The target is a response regulator transcription factor from Coriobacteriia, possibly just one domain of the protein. The binding site spans helical residues, including F21, L46, Y49 and R57 to E59, and the loops at G24 to T26 and D53 to S56.

Target sequence: MPHRGAYYGLTEREIDVMHLFATGRTAARVREELVISAGTVNTHALHIYQKMDVHSRQELIEKVAAADLDAMVR

The binder is an antibody Fv, which starts as: VH: QVQLVQSGAEVKKPGSSVKVSCKASGYTFTLYFIHWVRQAPGQGLEWMGWIDPAYDIIQYNEKFKGRVTITADKSTSTAYMELSSLRSEDTAVYYCARIDTYDAYWGQGTTVTVSS VL: DIQMTQSPSSLSASVGDRVTITCKASQNINNRLAWYQQKPGKAPKSLISSATSLQSGVPSRFSGSGSGTDFTLTISSLQPEDFATYFCQQYGNGPYTFGQGTKVEIK

This is the structural model for those sequences.
Amino acid sequence: MPHRGAYYGLTEREIDVMHLFATGRTAARVREELVISAGTVNTHALHIYQKMDVHSRQELIEKVAAADLDAMVR
Amino acid sequence: QVQLVQSGAEVKKPGSSVKVSCKASGYTFTLYFIHWVRQAPGQGLEWMGWIDPAYDIIQYNEKFKGRVTITADKSTSTAYMELSSLRSEDTAVYYCARIDTYDAYWGQGTTVTVSS
Amino acid sequence: DIQMTQSPSSLSASVGDRVTITCKASQNINNRLAWYQQKPGKAPKSLISSATSLQSGVPSRFSGSGSGTDFTLTISSLQPEDFATYFCQQYGNGPYTFGQGTKVEIK
Repeated sequence: MPHRGAYYGLTEREIDVMHLFATGRTAARVREELVISAGTVNTHALHIYQKMDVHSRQELIEKVAAADLDAMVR
Repeated sequence: QVQLVQSGAEVKKPGSSVKVSCKASGYTFTLYFIHWVRQAPGQGLEWMGWIDPAYDIIQYNEKFKGRVTITADKSTSTAYMELSSLRSEDTAVYYCARIDTYDAYWGQGTTVTVSS
Repeated sequence: DIQMTQSPSSLSASVGDRVTITCKASQNINNRLAWYQQKPGKAPKSLISSATSLQSGVPSRFSGSGSGTDFTLTISSLQPEDFATYFCQQYGNGPYTFGQGTKVEIK
């Protein structure tokens, strides 16, 4: 598993949200699994998209896959 | 084959609201963000905000917060922008666009005229 | 917010002329800059992404250069269909902002 905090300067909670987003969890499921509000999910997502320089969900999926692969081969 | 088709022109009175639709086709709606941009007569482009339809993640241009509401309906692949408390300076063509790192696709525009 | 300032606001040129339009960002946006062309009554059309990458179907007479804060769109030999207004847009950090536009008119 990648080291927490190694991904683009994301916090541990932001990494959790990022991986749930990249694996296709619904918004409701993300809120349930992390026990957070919709407003908190929005704030985390905006920070994730900014820190990762993501401009589409397709790009998020691609960047997460690349980052996970890199962490595995180290 | 990517298409964004917007709702028709609107004439509105000051103080009212307008809701513009943007129907997307030719791609997977939830994989891309939808941006809203407006252009007043003879003026430049002004970004209003964007939505991630997969999660209803929204970022507004702070200039418009409190008056603009952006939504998406995944079942119809349609995004919406509603602007409230209309003023004469809101007279503009409103565009939706799929803007990402590689491409931009634009709706045909919706003319909103605010007059008393 | 990142402000985008275009120069000039308008210009007059003849078919065959080399046209240069500049765009300055108020802070570093790396290469996250796009150029758009717009004709009256039409939606904008994408020309350039990532400062220098030509969009599919855009003629090779269009080119982009620059990085950081200073960017240039060049039309090497102006054609009749190129008389339009040109906008730059930064997309490296929200809110995503446009320059005020440059109108290219027939001389």

Numbering runs sequentially along each chain. Binder residues are marked heavy or light, and unmarked residues belong to the target. Each variant is built on the template, the best design so far. All structures and outcomes here are model predictions, untested by experiment.

## Heavy 32 and 58

What happens with heavy Y32T and I58S? The variant scores far below the template, and the model cannot place it reliably. Heavy Y32 lies against S56 and Q58, a surface the smaller threonine may not cover. Heavy I58 hydrogen-bonds to N42 through its backbone, which serine could in principle also do.

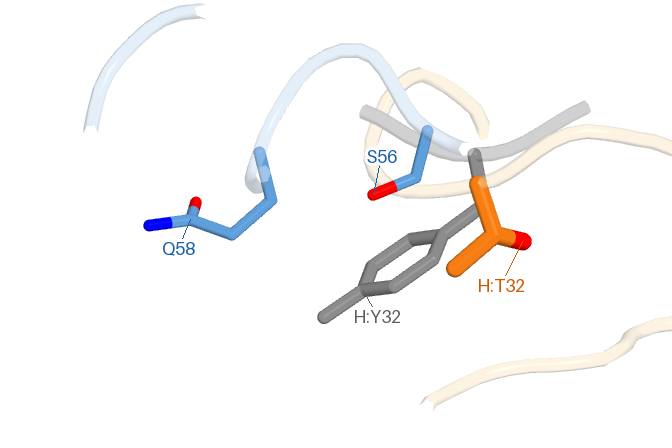
Heavy Y32T is overlaid on the template's pose near S56 and Q58, with the old side chain gray, the new one orange and target residues blue. These views use one predicted model apiece and draw its polar contacts as dashes; the discussion ignores those that don't recur across predictions.

## Heavy 33 and 52

How do heavy F33M and D52V fare? Predicted affinity falls sharply, and no dependable pose emerges. The heavy F33 ring rests on Y49, H55 and S56, while heavy D52 hydrogen-bonds to Y49. Methionine lacks the flat face and valine the polar group, so either could be responsible.

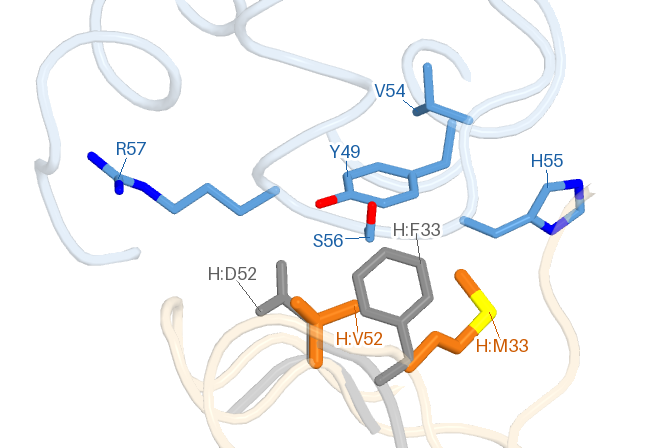
Heavy F33M and D52V are shown with target Y49 and V54 to R57.

## Heavy 32 and 55

What about heavy Y32L with Y55F? By the model, this variant is much less likely to bind. Heavy Y55 hydrogen-bonds to the backbone of F21 and R25 and also touches T26, A27 and R57. Phenylalanine keeps the bulk without the hydroxyl, and leucine removes the ring beside S56 and Q58. With the pose uncertain, neither can be singled out.

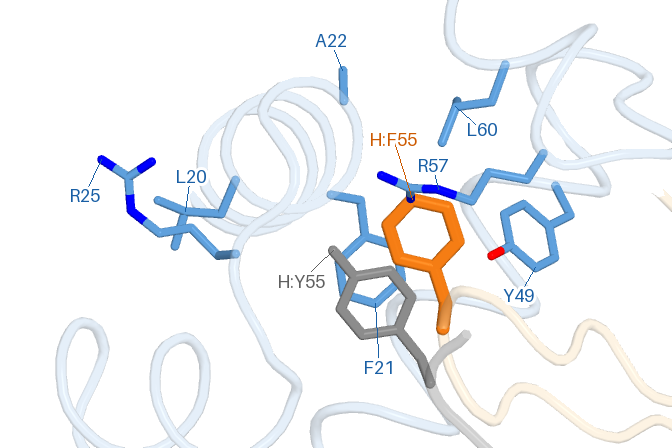
Heavy Y55F is overlaid on the template's pose near F21, R25 and R57.

## Heavy 58 and light 91

Does pairing heavy I58M with light Y91W help? No, it scores far below the template, without a convincing pose. Light Y91 only grazes H55, and heavy I58 binds N42 through its backbone. Tryptophan might crowd the interface, but these contacts do not explain the drop.

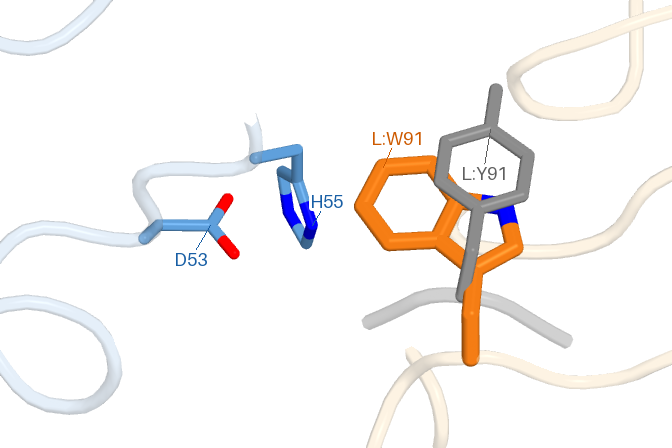
Light Y91W is overlaid on the template's pose beside D53 and H55.

## Heavy 55 and 58

How does heavy Y55H do alongside heavy I58M? Predicted affinity falls steeply, and the model finds no settled placement. Histidine is polar but shorter than tyrosine, so it may miss the backbone of F21 and R25. Heavy I58M also appears in the previous variant and could contribute to both losses.

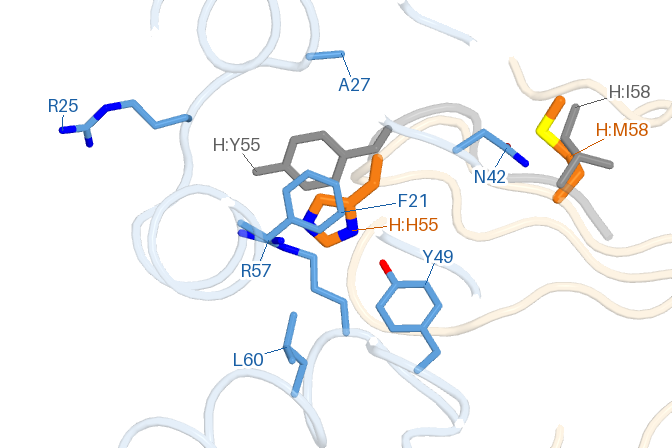
Heavy Y55H and I58M are overlaid on the template's pose near F21, R25 and N42.

## Heavy 30 and 101

What follows from heavy T30I and T101K? The variant is far less likely to bind, by the model, and its pose is unresolved. Heavy T30 only brushes R57, whereas heavy T101 hydrogen-bonds to E59. Lysine complements that glutamate in charge, but may be too long to replace the close contact.

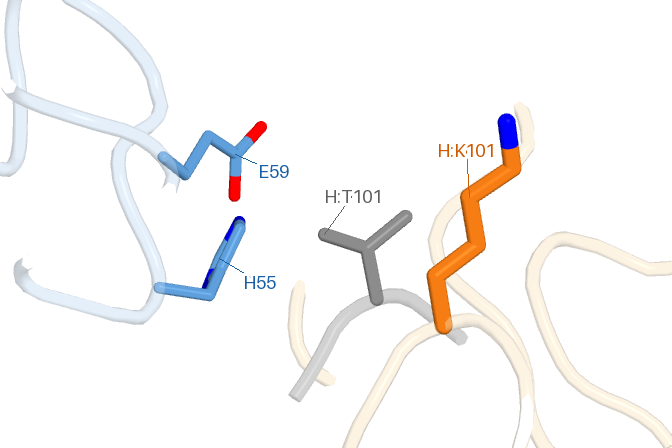
Heavy T101K is overlaid on the template's pose beside H55 and E59.

## Heavy 32 and 101

Can heavy Y32D and T101S improve on the template? They score far below it, with no trustworthy pose. Serine retains a hydroxyl that could reach E59. Suspicion therefore leans toward aspartate, which puts a small charged group where a ring meets S56 and Q58.

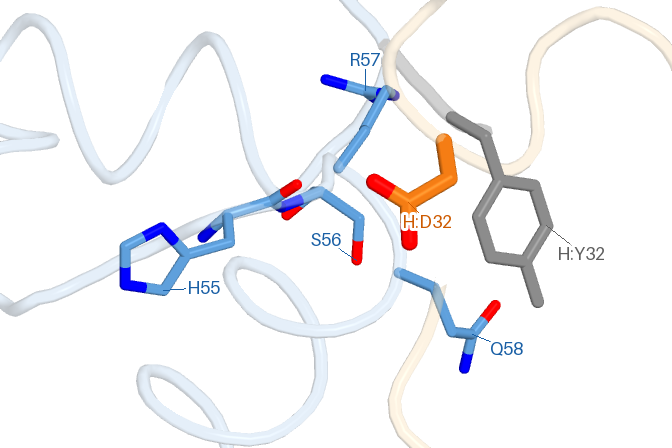
Heavy Y32D is overlaid on the template's pose near target H55 to Q58.

## Heavy 32 and 100

And heavy Y32D with D100N? Predicted affinity again falls a long way, leaving the pose uncertain. Asparagine keeps the shape of heavy D100, which sits against H55, but removes its charge. Every replacement of heavy Y32 so far accompanies a large loss, suggesting that its ring matters, although it is never edited alone.

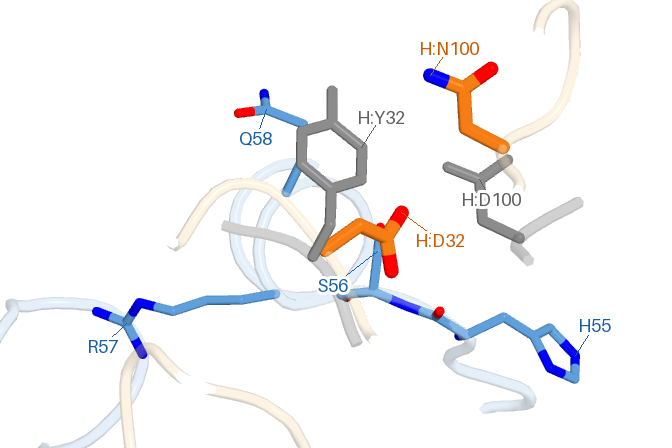
Heavy D100N and Y32D are overlaid on the template's pose near target H55 to Q58.

## Heavy 52 and 55

Where do heavy D52L and Y55S land? They score far below the template, and the model cannot settle on a complex. Leucine cannot make the heavy D52 hydrogen bond to Y49, and serine probably leaves much of the surface from F21 to A27 uncovered.

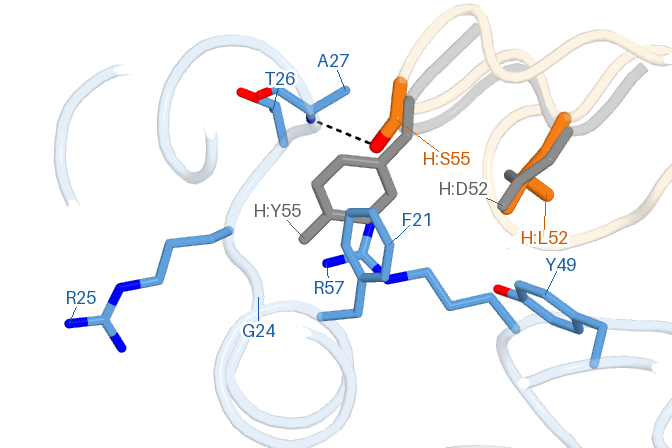
Heavy Y55S and D52L are shown with F21, G24 to A27, Y49 and R57.

## Heavy 55 and light 92

What do heavy Y55I and light G92S bring? Predicted affinity rises sharply, and this variant becomes the template. Isoleucine gives up tyrosine's hydrogen bonds and its R57 contact, but nestles against F21, G24, R25 and T26 while its backbone hydrogen-bonds to that of A27. A compact, branched hydrophobe may let the two loops sit closer.

Light S92 just reaches H55, where glycine has no lasting contact. Heavy F33 also gains R57 and light N93 gains Q50, while heavy I57 leaves L46. The contacts point toward heavy Y55I, but the two edits are not separated.

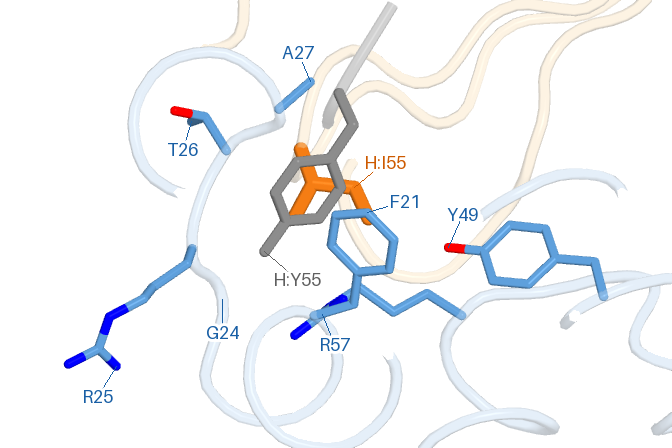
Heavy Y55I is shown with F21, G24 to A27, Y49 and R57.

## Heavy 33 and 55

How does the new template take heavy F33S and I55Q? The variant is much less likely to bind, by the model, and has no reliable pose. Serine removes the ring against Y49 and H55 to R57, and glutamine puts a flexible polar group beside F21. Both plausibly cost hydrophobic packing.

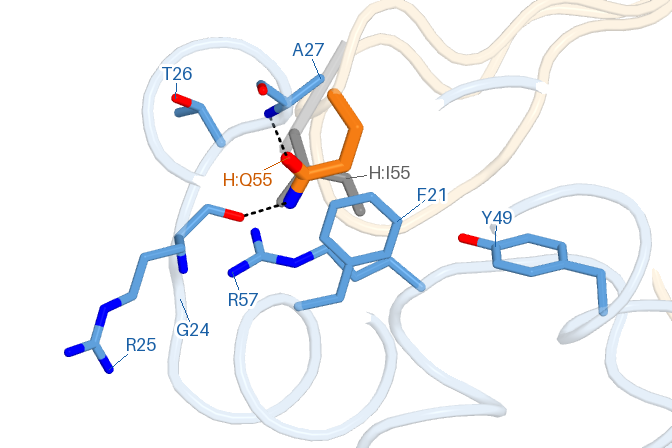
Heavy I55Q is shown with F21, G24 to A27, Y49 and R57.

## Heavy 33 and light 92

What is the effect of heavy F33W and light S92F? The pair scores above the template and is carried forward. Tryptophan keeps Y49, H55 and S56 and trades R57 for V54, while light F92 skims Q50 as well as H55. The broader rings may outweigh the loss of hydrogen bonds from heavy D52 to Y49 and light Y96 to H55, though neither edit can take sole credit.

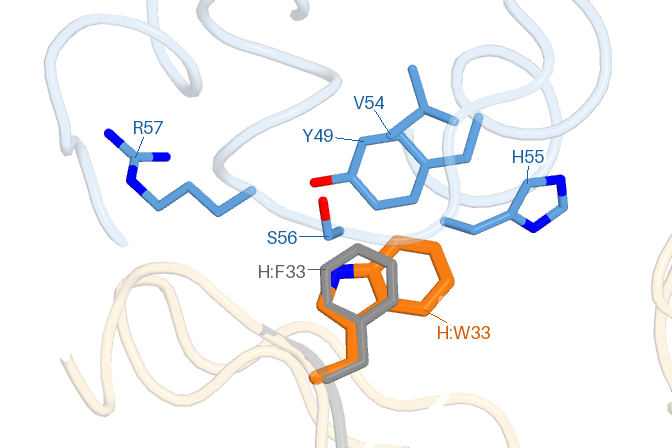
Heavy F33W is shown with target Y49 and V54 to R57.

## Heavy 30 and 57

Do heavy T30I and I57L make a difference? Predicted affinity is essentially unchanged, so the template stays. Leucine adds A27 and Y49 to isoleucine's contacts with F21 and A45, while heavy 30 still only brushes R57. Heavy D52 gains a salt bridge to R57 and heavy L31 meets Q58, but heavy W50 loses L46. The extra contacts bring no clear net benefit.

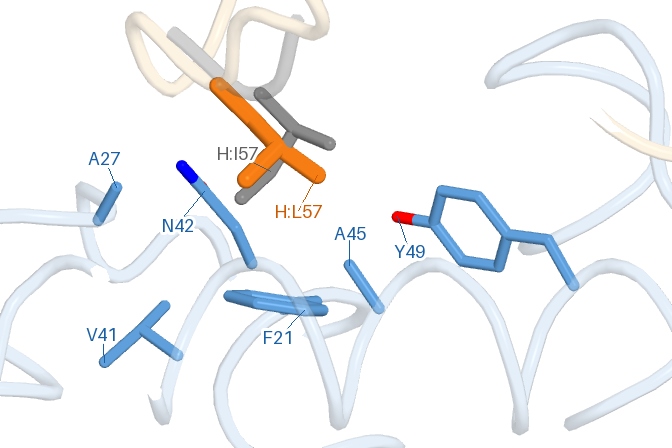
Heavy I57L is shown with F21, A27, A45 and Y49.

## Heavy 33 and 59

What comes of heavy W33E and Q59L? Predicted affinity falls heavily, and no credible pose remains. Glutamate replaces a broad ring against Y49 and V54 to S56 with a charge that is probably costly to bury. Leucine seems a reasonable partner for L46, which heavy Q59 touches, but its own effect is hidden.

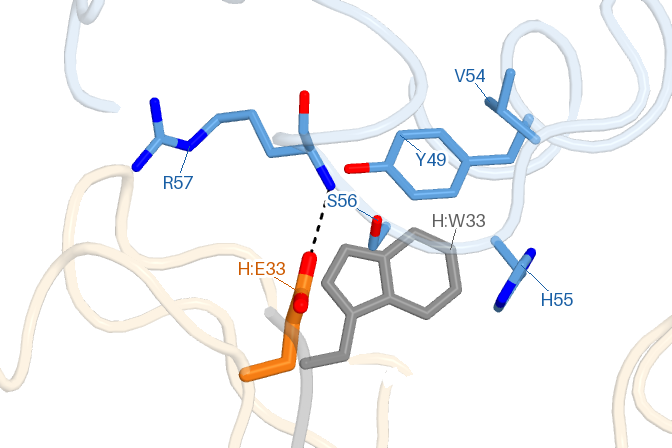
Heavy W33E is shown with target Y49 and V54 to R57.

## Heavy 101 and 102

How do heavy T101H and Y102N compare? They score about level with the template and are not kept. Histidine preserves the hydrogen bonds to E59, adds one to D53 and touches H55, while heavy D100 gains contacts with S56 and E59. However, asparagine hardly reaches E59, which heavy Y102 rests against. Light Y91 also loses its backbone bond to H55, and light N93 leaves Q50. These gains and losses may cancel.

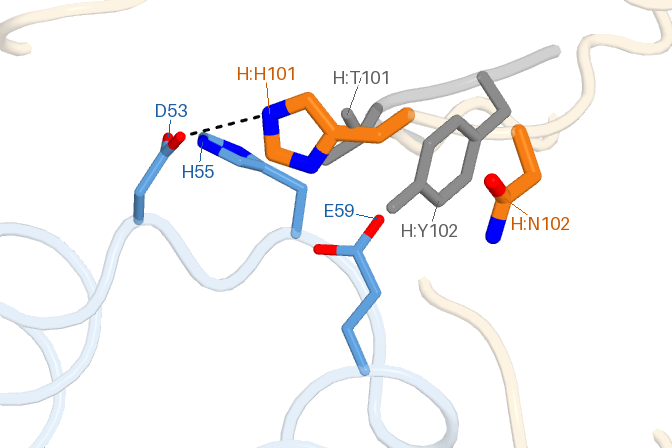
Heavy T101H and Y102N are shown with target D53, H55 and E59.

## Heavy 57 and 59

What does heavy I57L do with heavy Q59M? By the model, this variant is more likely to bind, and it becomes the template. Leucine again spans F21, A27, A45 and Y49, while methionine keeps L46 and extends to N42. Heavy D52 settles against R57 and light F92 against Q50, though heavy W50 loses L46. Since heavy I57L makes no net difference alongside heavy T30I, methionine may supply the gain, but it is never tried alone.

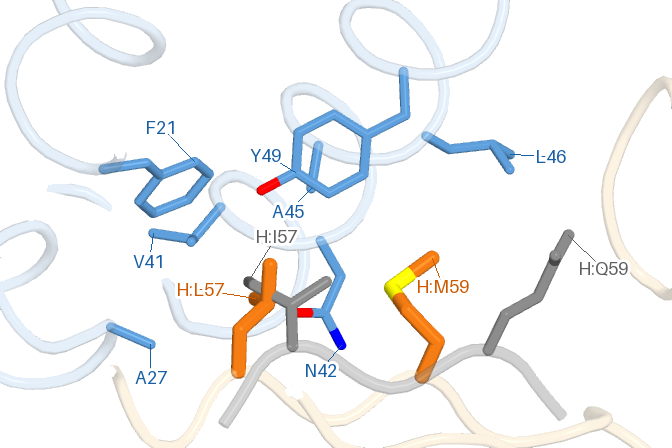
Heavy I57L and Q59M are shown with F21, A27, N42, A45, L46 and Y49.

## What this target wants

That last variant is the best overall, scoring far above the start with a confidently modelled interface. It carries heavy F33W, Y55I, I57L and Q59M, plus light G92F.

Final sequence: VH: QVQLVQSGAEVKKPGSSVKVSCKASGYTFTLYWIHWVRQAPGQGLEWMGWIDPAIDLIMYNEKFKGRVTITADKSTSTAYMELSSLRSEDTAVYYCARIDTYDAYWGQGTTVTVSS VL: DIQMTQSPSSLSASVGDRVTITCKASQNINNRLAWYQQKPGKAPKSLISSATSLQSGVPSRFSGSGSGTDFTLTISSLQPEDFATYFCQQYFNGPYTFGQGTKVEIK

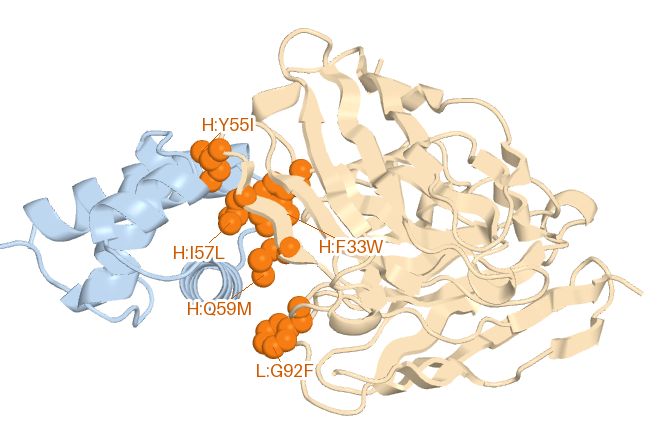
The final complex shows the target in pale blue and the binder in pale orange, with side chains that differ from the start as orange spheres.

The predictions favor a large aromatic at heavy 33 against Y49 and V54 to S56, and a compact, branched hydrophobe at heavy 55 against F21 and the G24 to T26 loop. Leucine at heavy 57 with methionine at heavy 59 extends that packing along the N42 to Y49 helix. Tyrosine at heavy 32 covers S56 and Q58, and phenylalanine at light 92 meets Q50.

Polar contacts surround this core. Heavy 101 suits a hydrogen-bonding partner for E59, light R32 forms a salt bridge with D53, and light Y91 and Y96 hydrogen-bond to H55 in the final model. The backbones of heavy L31 and I58 hold R57, Q58 and N42.

The predictions argue against removing the rings at heavy 32 and 33, putting polar side chains at heavy 55, or making heavy 52 hydrophobic. Because every edit comes in a pair, these remain inferences about individual positions.